# Fitting a nanobody to a bacterial plasmid stabilization protein

The surface covered by this nanobody was a mostly helical face of a bacterial plasmid stabilization system protein. It combined hydrophobic side chains with charged and polar ones, and included a phenylalanine from a neighbouring strand. All structures and binding effects described here were inferred by computation, not observed in experiments.

Target sequence: MNYRVVFSSQAQEQLVELYRYIAEAASHDVAAQYTDAIVSYCESLRTFPLRGTPRDDVRPGLRITNYRKRTVIAFAVDADMVSIIGIFYGGRDHEALLREGGGIA

Starting nanobody: EVQLVESGGGVVQPGGSLRLSCAASGFSLGSYLMAWYRQAAGIERELIASIANRVIIKYVDSVKGRFTISRDNSENTMYLQMNSLRAEDTGLYYCARLDVFTDEADYWGQGTLVTVSS

Here is the predicted structure of the unmutated complex.
């Protein structure tokens, strides 16, 4: 079973923002390595798409997983596709994602 | 020392294809936002495609669906596959390394000429 992993425009923008943050704080090489690792982790969901925590209470089909401690990845699995909805660094966006679509539950 | 060397330009009929290459040295191409620009006669260079990684790829509307930017980090080389070429695609094509904060080019190649004519 091969899932196709696709990145939403929001997730793509968040990767660019994260790249910029790390490039300023450390270097372009570190930024590229870290963001490439996140992309690879997201693509690994094609084989184990049911990892992470289901959050159907926020929106039907939503799942959340972490890359290391600091990066929250929001995704959904539909038919043969894994859609990366958002990539949140630093923990604060994690709480905002949990409220999206479902409000404070 | 940062260097960018374009190749693959030439003369092609309308509807034809060309593949441009940009060989980078002095830095890891995979660590930077990279771009192709084109310059028609009497016009300023315009950005036509950019790549940061396999997910972050952007095109101007006039080339979407016809051009594909890609890279091979093991060869430290960026590519532009140009299909369905039109006369308006004629121009000098440059690869560039962009500053991610300003979106301005820090380094340029010398350019490779693409001519689309009958």
């Amino acid at each position: 079973m091969n899932y196709r992993v696709v990145f939403s425009s929001q997730a793509q923008e968040q990767l660019v923002e994260l790249y910029r943050y790390i490039a300023e704080a450390a270097s372009h090489d570190v930024a590229a390595q870290y963001t490439d690792a996140i992309v690879s982790y997201c693509e690994s969901l094609r084989t184990f798409p049911l990892r992470g925590t289901p959050r159907d209470d926020v929106r039907p089909g939503l799942r959340i997983t972490n890359y290391r401690k600091r990066t929250v990845i929001a995704f959904a699995v539909d038919a043969d596709m894994v859609s990366i909805i958002g990539i949140f660094y630093g923990g604060r966006d994690h709480e905002a994602l949990l409220r999206e679509g479902g409000g404070i539950a | 020392e940062v260097q960018l060397v374009e190749s693959g330009g030439g003369v092609v009929q309308p509807g034809g294809s060309l593949r441009l290459s940009c060989a980078a040295s002095g830095f890891s191409l995979g660590s930077y936002l990279m771009a192709w620009y084109r310059q028609a006669a009497g016009i300023e260079r315009e950005l036509i495609a950019s790549i940061a990684n396999r997910v972050i790829i952007k095109y101007v509307d006039s080339v979407k669906g016809r051009f594909t930017i890609s890279r091979d980090n093991s060869e430290n080389t960026m590519y532009l596959q140009m299909n369905s070429l039109r006369a308006e695609d004629t121009g000098l094509y440059y690869c560039a390394r962009l500053d991610v904060f300003t979106d301005e080019a820090d380094y340029w190649g010398q350019g490779t000429l693409v001519t689309v004519s009958s």

All three of the nanobody's binding loops reached this face. In CDR1, S31 and Y32 lay against the target's H28. In CDR2, V55 and I56 covered a patch including the target's F7, L15, V16 and V39, while R54 reached the target's E43. In CDR3, V100, F101 and D103 gathered around the target's R20. Each variant was made from the best design so far and compared with it, and every edit was to the nanobody.

## 1. V100I/F101M

With V100I/F101M, predicted affinity fell relative to the start. V100 had rested on the target's Y19 and R20, with a backbone hydrogen bond to R20, and F101 had lain against R20 and E24. Both replacements were hydrophobic, yet the variant could not be placed reliably, suggesting that shape mattered at one or both positions.

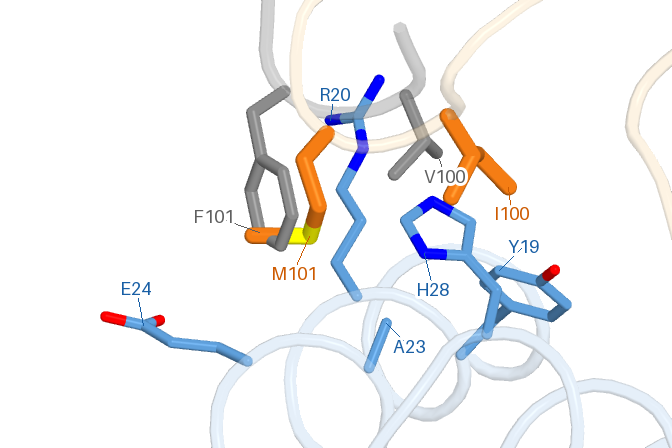
V100I/F101M near target Y19, R20 and E24, with old side chains in gray, new ones in orange and target residues in blue. Here and below, any dashes link polar atoms that lie close in one sampled model; some don't hold up in repeat predictions, and the text doesn't count them.

## 2. R54V/F101V

The R54V/F101V variant ranked lower than the start. R54 had touched the target's V39, hydrogen-bonded to S40 and formed a salt bridge with E43. A valine side chain offers neither polar interaction, but the ring at 101 went too, and no dependable binding geometry emerged to separate the effects.

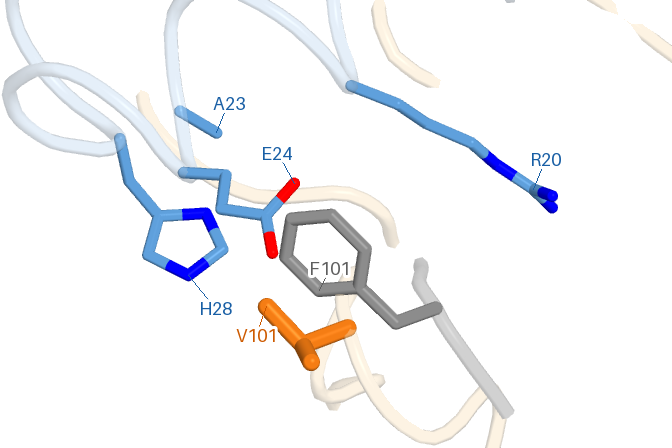
F101V beside target R20, A23, E24 and H28.

## 3. F101A

On its own, F101A was predicted to bind worse. Alanine removed the ring that had covered the target's R20 and E24. The new arrangement was uncertain, but this single edit suggested that the ring supplied useful contact surface.

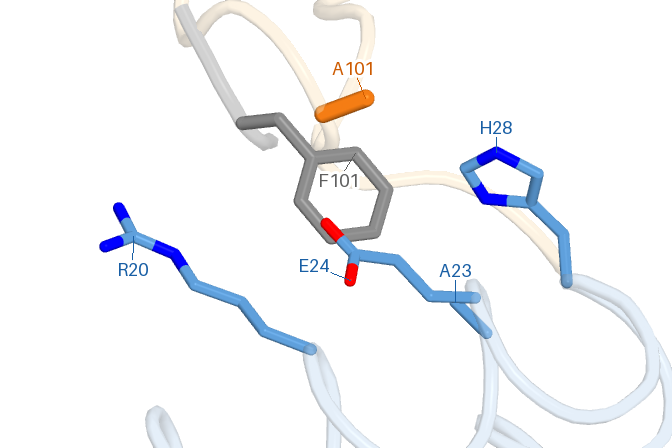
F101A with target R20, A23, E24 and H28.

## 4. S31D

S31D was expected to give a weaker binder. Serine had contacted the target's H28 and hydrogen-bonded to D29, with a backbone hydrogen bond to Y19. Aspartate would put a negative charge beside the target's acidic D29, so repulsion was a plausible cause, although the modelled complex was too uncertain to confirm it.

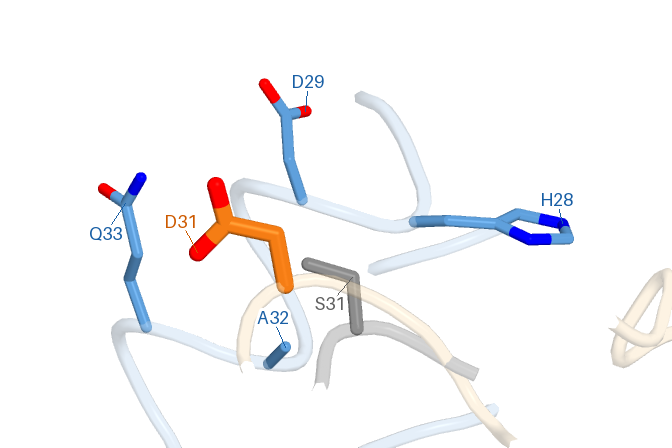
S31D near target H28, D29, A32 and Q33.

## 5. Y32T/R54G

Predicted affinity fell with Y32T/R54G. The edits removed both the ring resting on the target's H28 and the arginine reaching its V39, S40 and E43. Glycine may also have loosened CDR2, but the variant had no trustworthy placement to inspect.

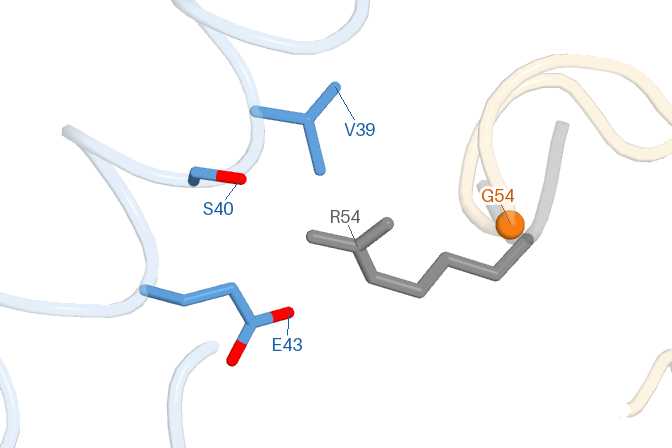
R54G opposite target V39, S40 and E43.

## 6. I56V

I56V was predicted to bind better and became the best design so far. Isoleucine had contacted the target's L15 and V16. Valine kept both and added Q12, while the nanobody's V55 lost its own contact with Q12. Valine is similarly branched and one carbon smaller, so it may have sat more comfortably against the helix.

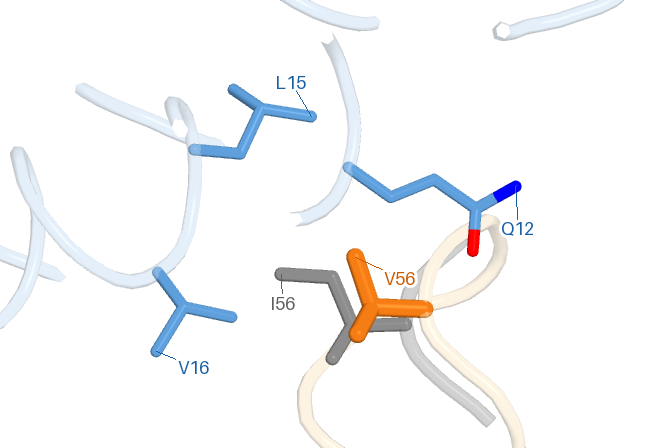
I56V against target Q12, L15 and V16.

## 7. N53V/R54Y

Added to the I56V design, N53V/R54Y ranked far lower. N53 had only grazed the target's V39, whereas R54 in this background formed salt bridges with the target's D36 and E43. Losing that positive charge was a likely cost, though the variant's position was unresolved and neither edit was tested alone.

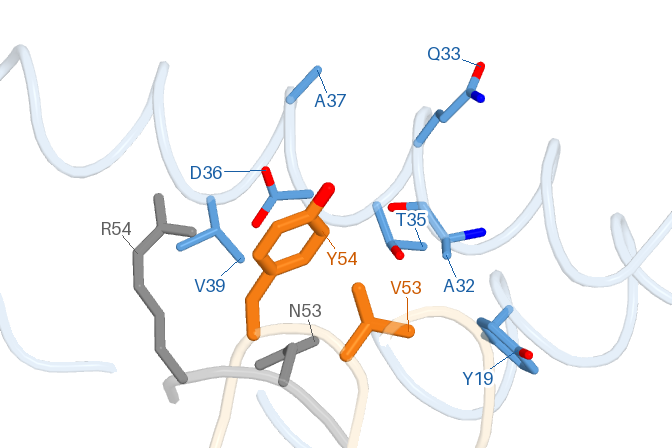
N53V/R54Y laid onto the earlier design's pose, near target T35, D36 and V39.

## 8. Y32N/R54L

Y32N/R54L was expected to be a much weaker binder, and no clear binding mode emerged. Leucine could in principle touch the target's V39, but could not replace arginine's bonds to D36, S40 and E43. Asparagine also gave up the aromatic surface that had met the target's H28.

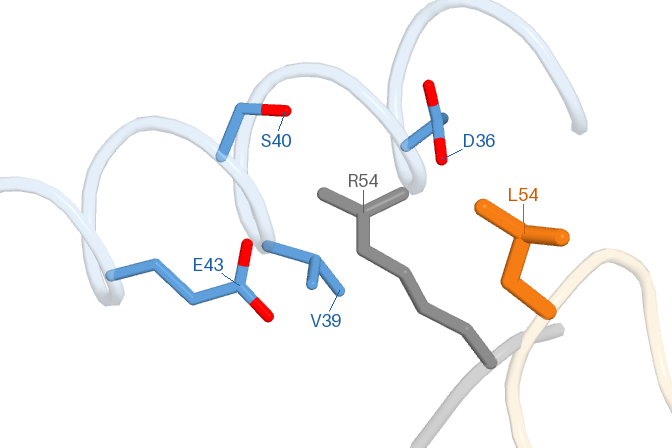
R54L overlaid on the earlier design's pose, with target D36, V39, S40 and E43.

## 9. F101G

F101G made predicted affinity fall sharply. Glycine left no side chain to cover the target's R20 and E24, and the complex was poorly defined. As with alanine, lost packing was a reasonable explanation, perhaps compounded by a more flexible loop.

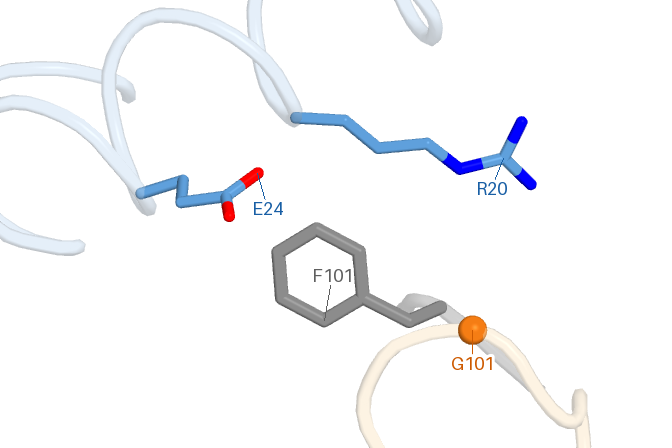
F101G superimposed on the earlier design's pose, beside target R20 and E24.

## 10. V100D/F101Y

The V100D/F101Y variant was predicted to bind far worse and had no reliable orientation on the target. Tyrosine preserved a ring at 101, but aspartate put a charge where valine had nestled against the target's Y19 and R20. Burying a carboxylate can be costly even near arginine, although tyrosine's added hydroxyl could also have contributed.

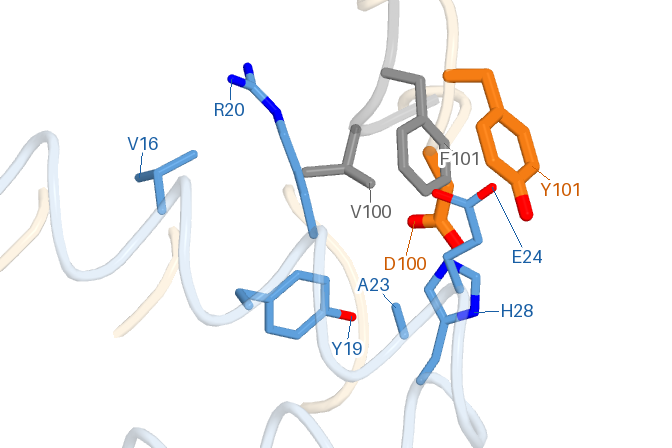
V100D/F101Y laid onto the earlier design's pose, near target Y19, R20, A23 and E24.

## 11. F101N

F101N ranked lower than the best design so far. Asparagine formed a hydrogen bond with the target's E24, but lost phenylalanine's packing against R20 and E24. The new bond apparently did not repay that loss. Long charged side chains have hydrocarbon stems, which can make a ring a good partner for them.

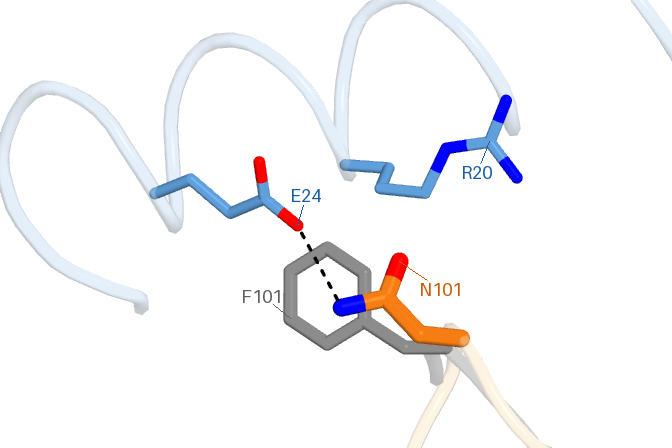
F101N next to target R20 and E24.

## 12. V100Q

With V100Q, predicted affinity fell steeply. A longer, polar side chain replaced the compact valine beside the target's Y19 and R20. Its contacts could not be assigned with confidence, but the result suggested that this site suited a small nonpolar group.

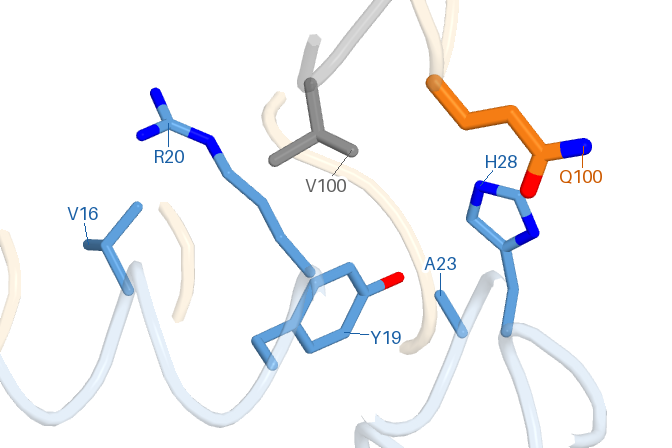
V100Q overlaid on the earlier design's pose, among target V16, Y19, R20 and A23.

## 13. V56I/V100D

V56I/V100D ranked far lower, without a credible model of the complex. It undid the favorable edit beside the target's L15 and V16 and again put aspartate at the position facing Y19 and R20. Both variants containing V100D fared poorly, though neither isolated it.

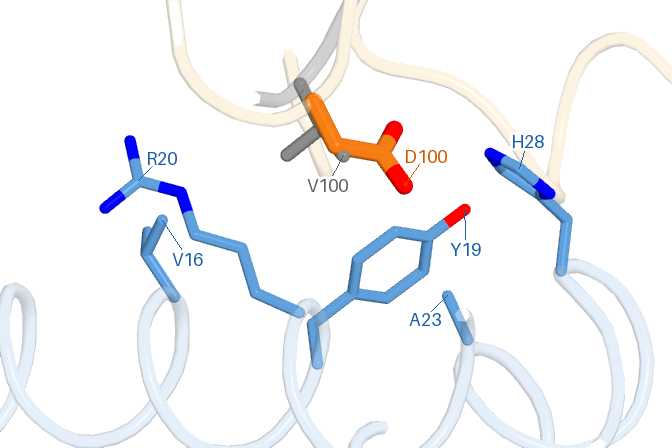
V100D superimposed on the earlier design's pose, with target V16, Y19, R20 and A23.

## 14. Y32S/V56T

A much weaker binder was expected from Y32S/V56T. Serine removed the ring at the target's H28, while threonine kept valine's shape but brought a hydroxyl to the position facing the target's hydrophobic L15 and V16. Either could have hurt, and the resulting interface remained uncertain.

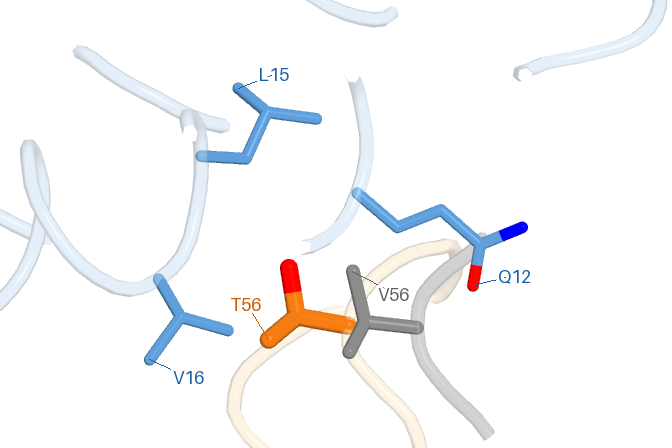
V56T beside target Q12, L15 and V16.

## 15. Y32K

Y32K alone was predicted to bind far worse. Tyrosine had leaned on the target's H28, and the lysine variant found no convincing placement. A flexible, charged chain was probably a poor substitute for a flat ring, consistent with the paired edits that had also removed Y32.

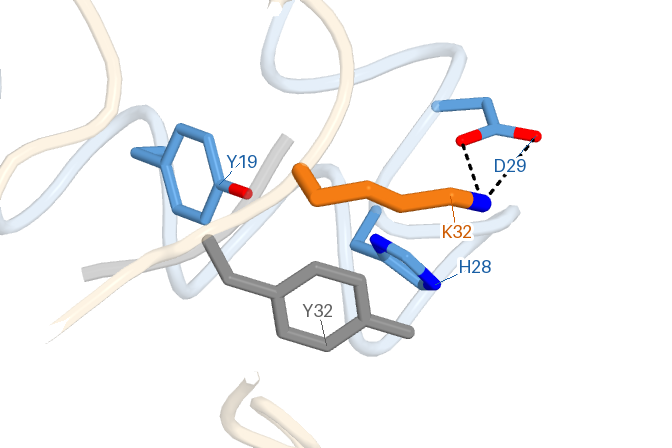
Y32K near target Y19, H28 and D29.

## 16. R54K/V55F

Predicted affinity fell a long way with R54K/V55F. Lysine kept the charge facing the target's D36 and E43 but lacked arginine's broad hydrogen-bonding tip. Phenylalanine may have crowded the target's F7 and V39, where V55 had fitted. With the binding geometry in doubt, both explanations remained open.

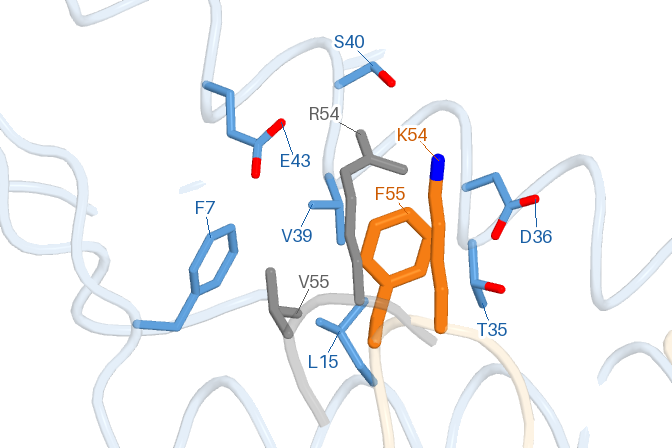
R54K/V55F with target F7, D36, V39, S40 and E43.

## 17. L98I/D103Y

L98I/D103Y ranked higher, and both edits were carried forward with I56V. D103 had formed a salt bridge with the target's R20, and tyrosine lay against that arginine instead. A ring's broad contact may have been worth more than a charge pair competing with water. Position 98 made no consistent target contact before or after, but could have influenced the loop's shape, so the gain belonged to the pair.

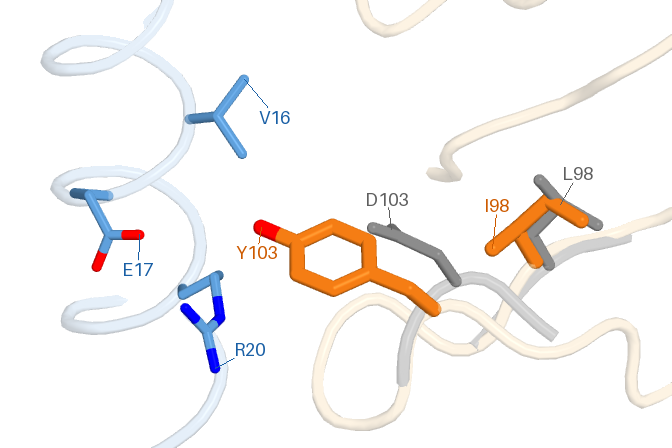
L98I/D103Y with target V16, E17 and R20.

## 18. A52L

With A52L, predicted affinity rose, and the edit joined the best design so far. Alanine had scarcely reached the target's V16, whereas leucine settled against both V16 and Y19. The nanobody's V55 also gained contact with the target's Q12 and L15. The larger side chain probably filled spare room and helped seat CDR2 on the helix.

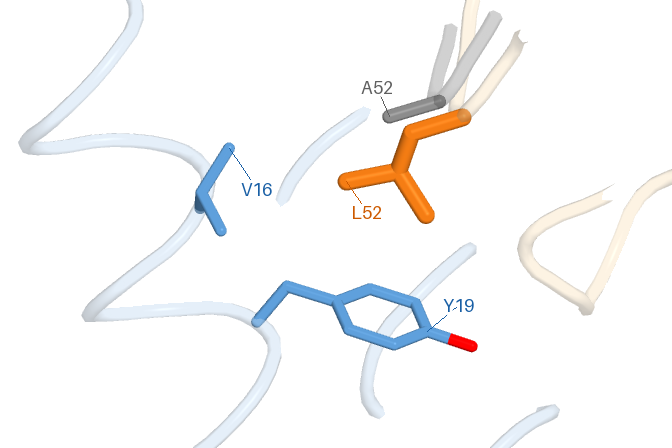
A52L facing target V16 and Y19.

## 19. L33M/V56P

L33M/V56P was predicted to bind far worse. Position 33 only brushed the target's Y19 with either side chain. Proline made a backbone hydrogen bond to the target's Q12 but gave up valine's packing against Q12, L15 and V16.

Elsewhere in CDR2, L52 gained contact with the target's L15, and N53 hydrogen-bonded to the target's T35 and A32 backbone. However, R54 lost contact with the target's V39, and V55 with its Q12. Proline may have reshaped the loop at the expense of useful packing, though a contribution from L33M could not be excluded.

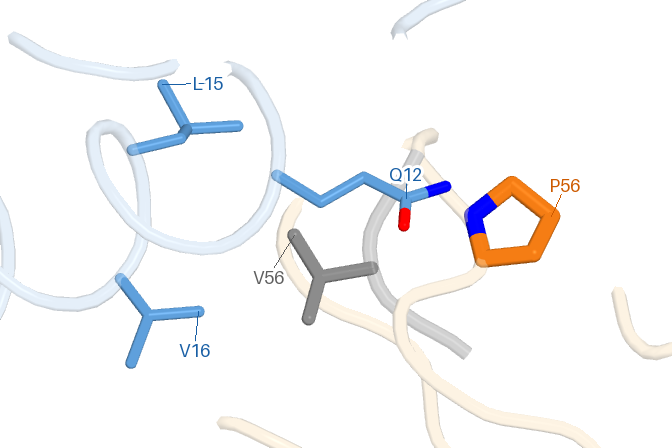
V56P alongside target Q12, L15 and V16.

## The best design overall

The design from variant 18, carrying A52L/I56V/L98I/D103Y, ranked far higher than the start and had a confidently predicted interface.

Final nanobody: EVQLVESGGGVVQPGGSLRLSCAASGFSLGSYLMAWYRQAAGIERELIASILNRVVIKYVDSVKGRFTISRDNSENTMYLQMNSLRAEDTGLYYCARIDVFTYEADYWGQGTLVTVSS

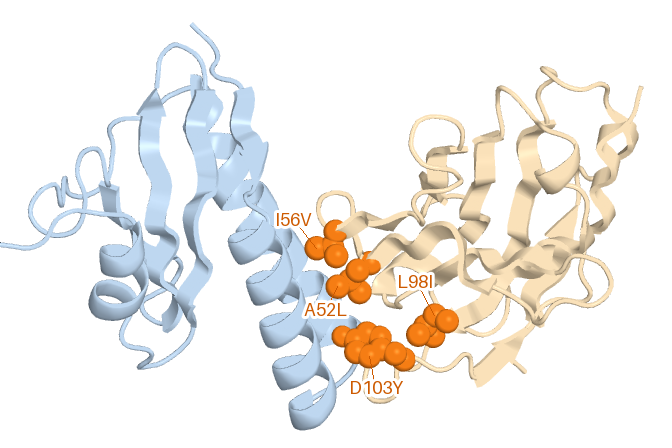
The whole final complex, with the target in pale blue, the nanobody in pale orange and side chains that differ from the start as orange spheres.

## What this target wants from a binder

The predictions favored closely sized hydrophobic side chains over the target's F7, L15, V16, Y19 and V39: leucine at nanobody position 52 and valines at 55, 56 and 100. Size had to be judged site by site, since more bulk helped at 52 and less helped at 56.

They also favored aromatic rings against polar and charged residues, with Y32 on the target's H28 and F101 across its R20, A23 and E24. Y103 on the target's R20 fitted this pattern, although it was only tested alongside L98I. For polar contacts, the best design retained S31 beside the target's D29 and R54 beside its S40 and E43. Every replacement of R54 ranked lower, but each came with a second edit.

The predictions argued against an acid at nanobody position 31, a longer or polar residue at 100, and loss of the rings at 32 or 101. More tentatively, paired edits counted against a bulky ring at 55 and threonine or proline at 56. Where a variant gained hydrogen bonds while giving up packing, the predictions favored keeping the packing.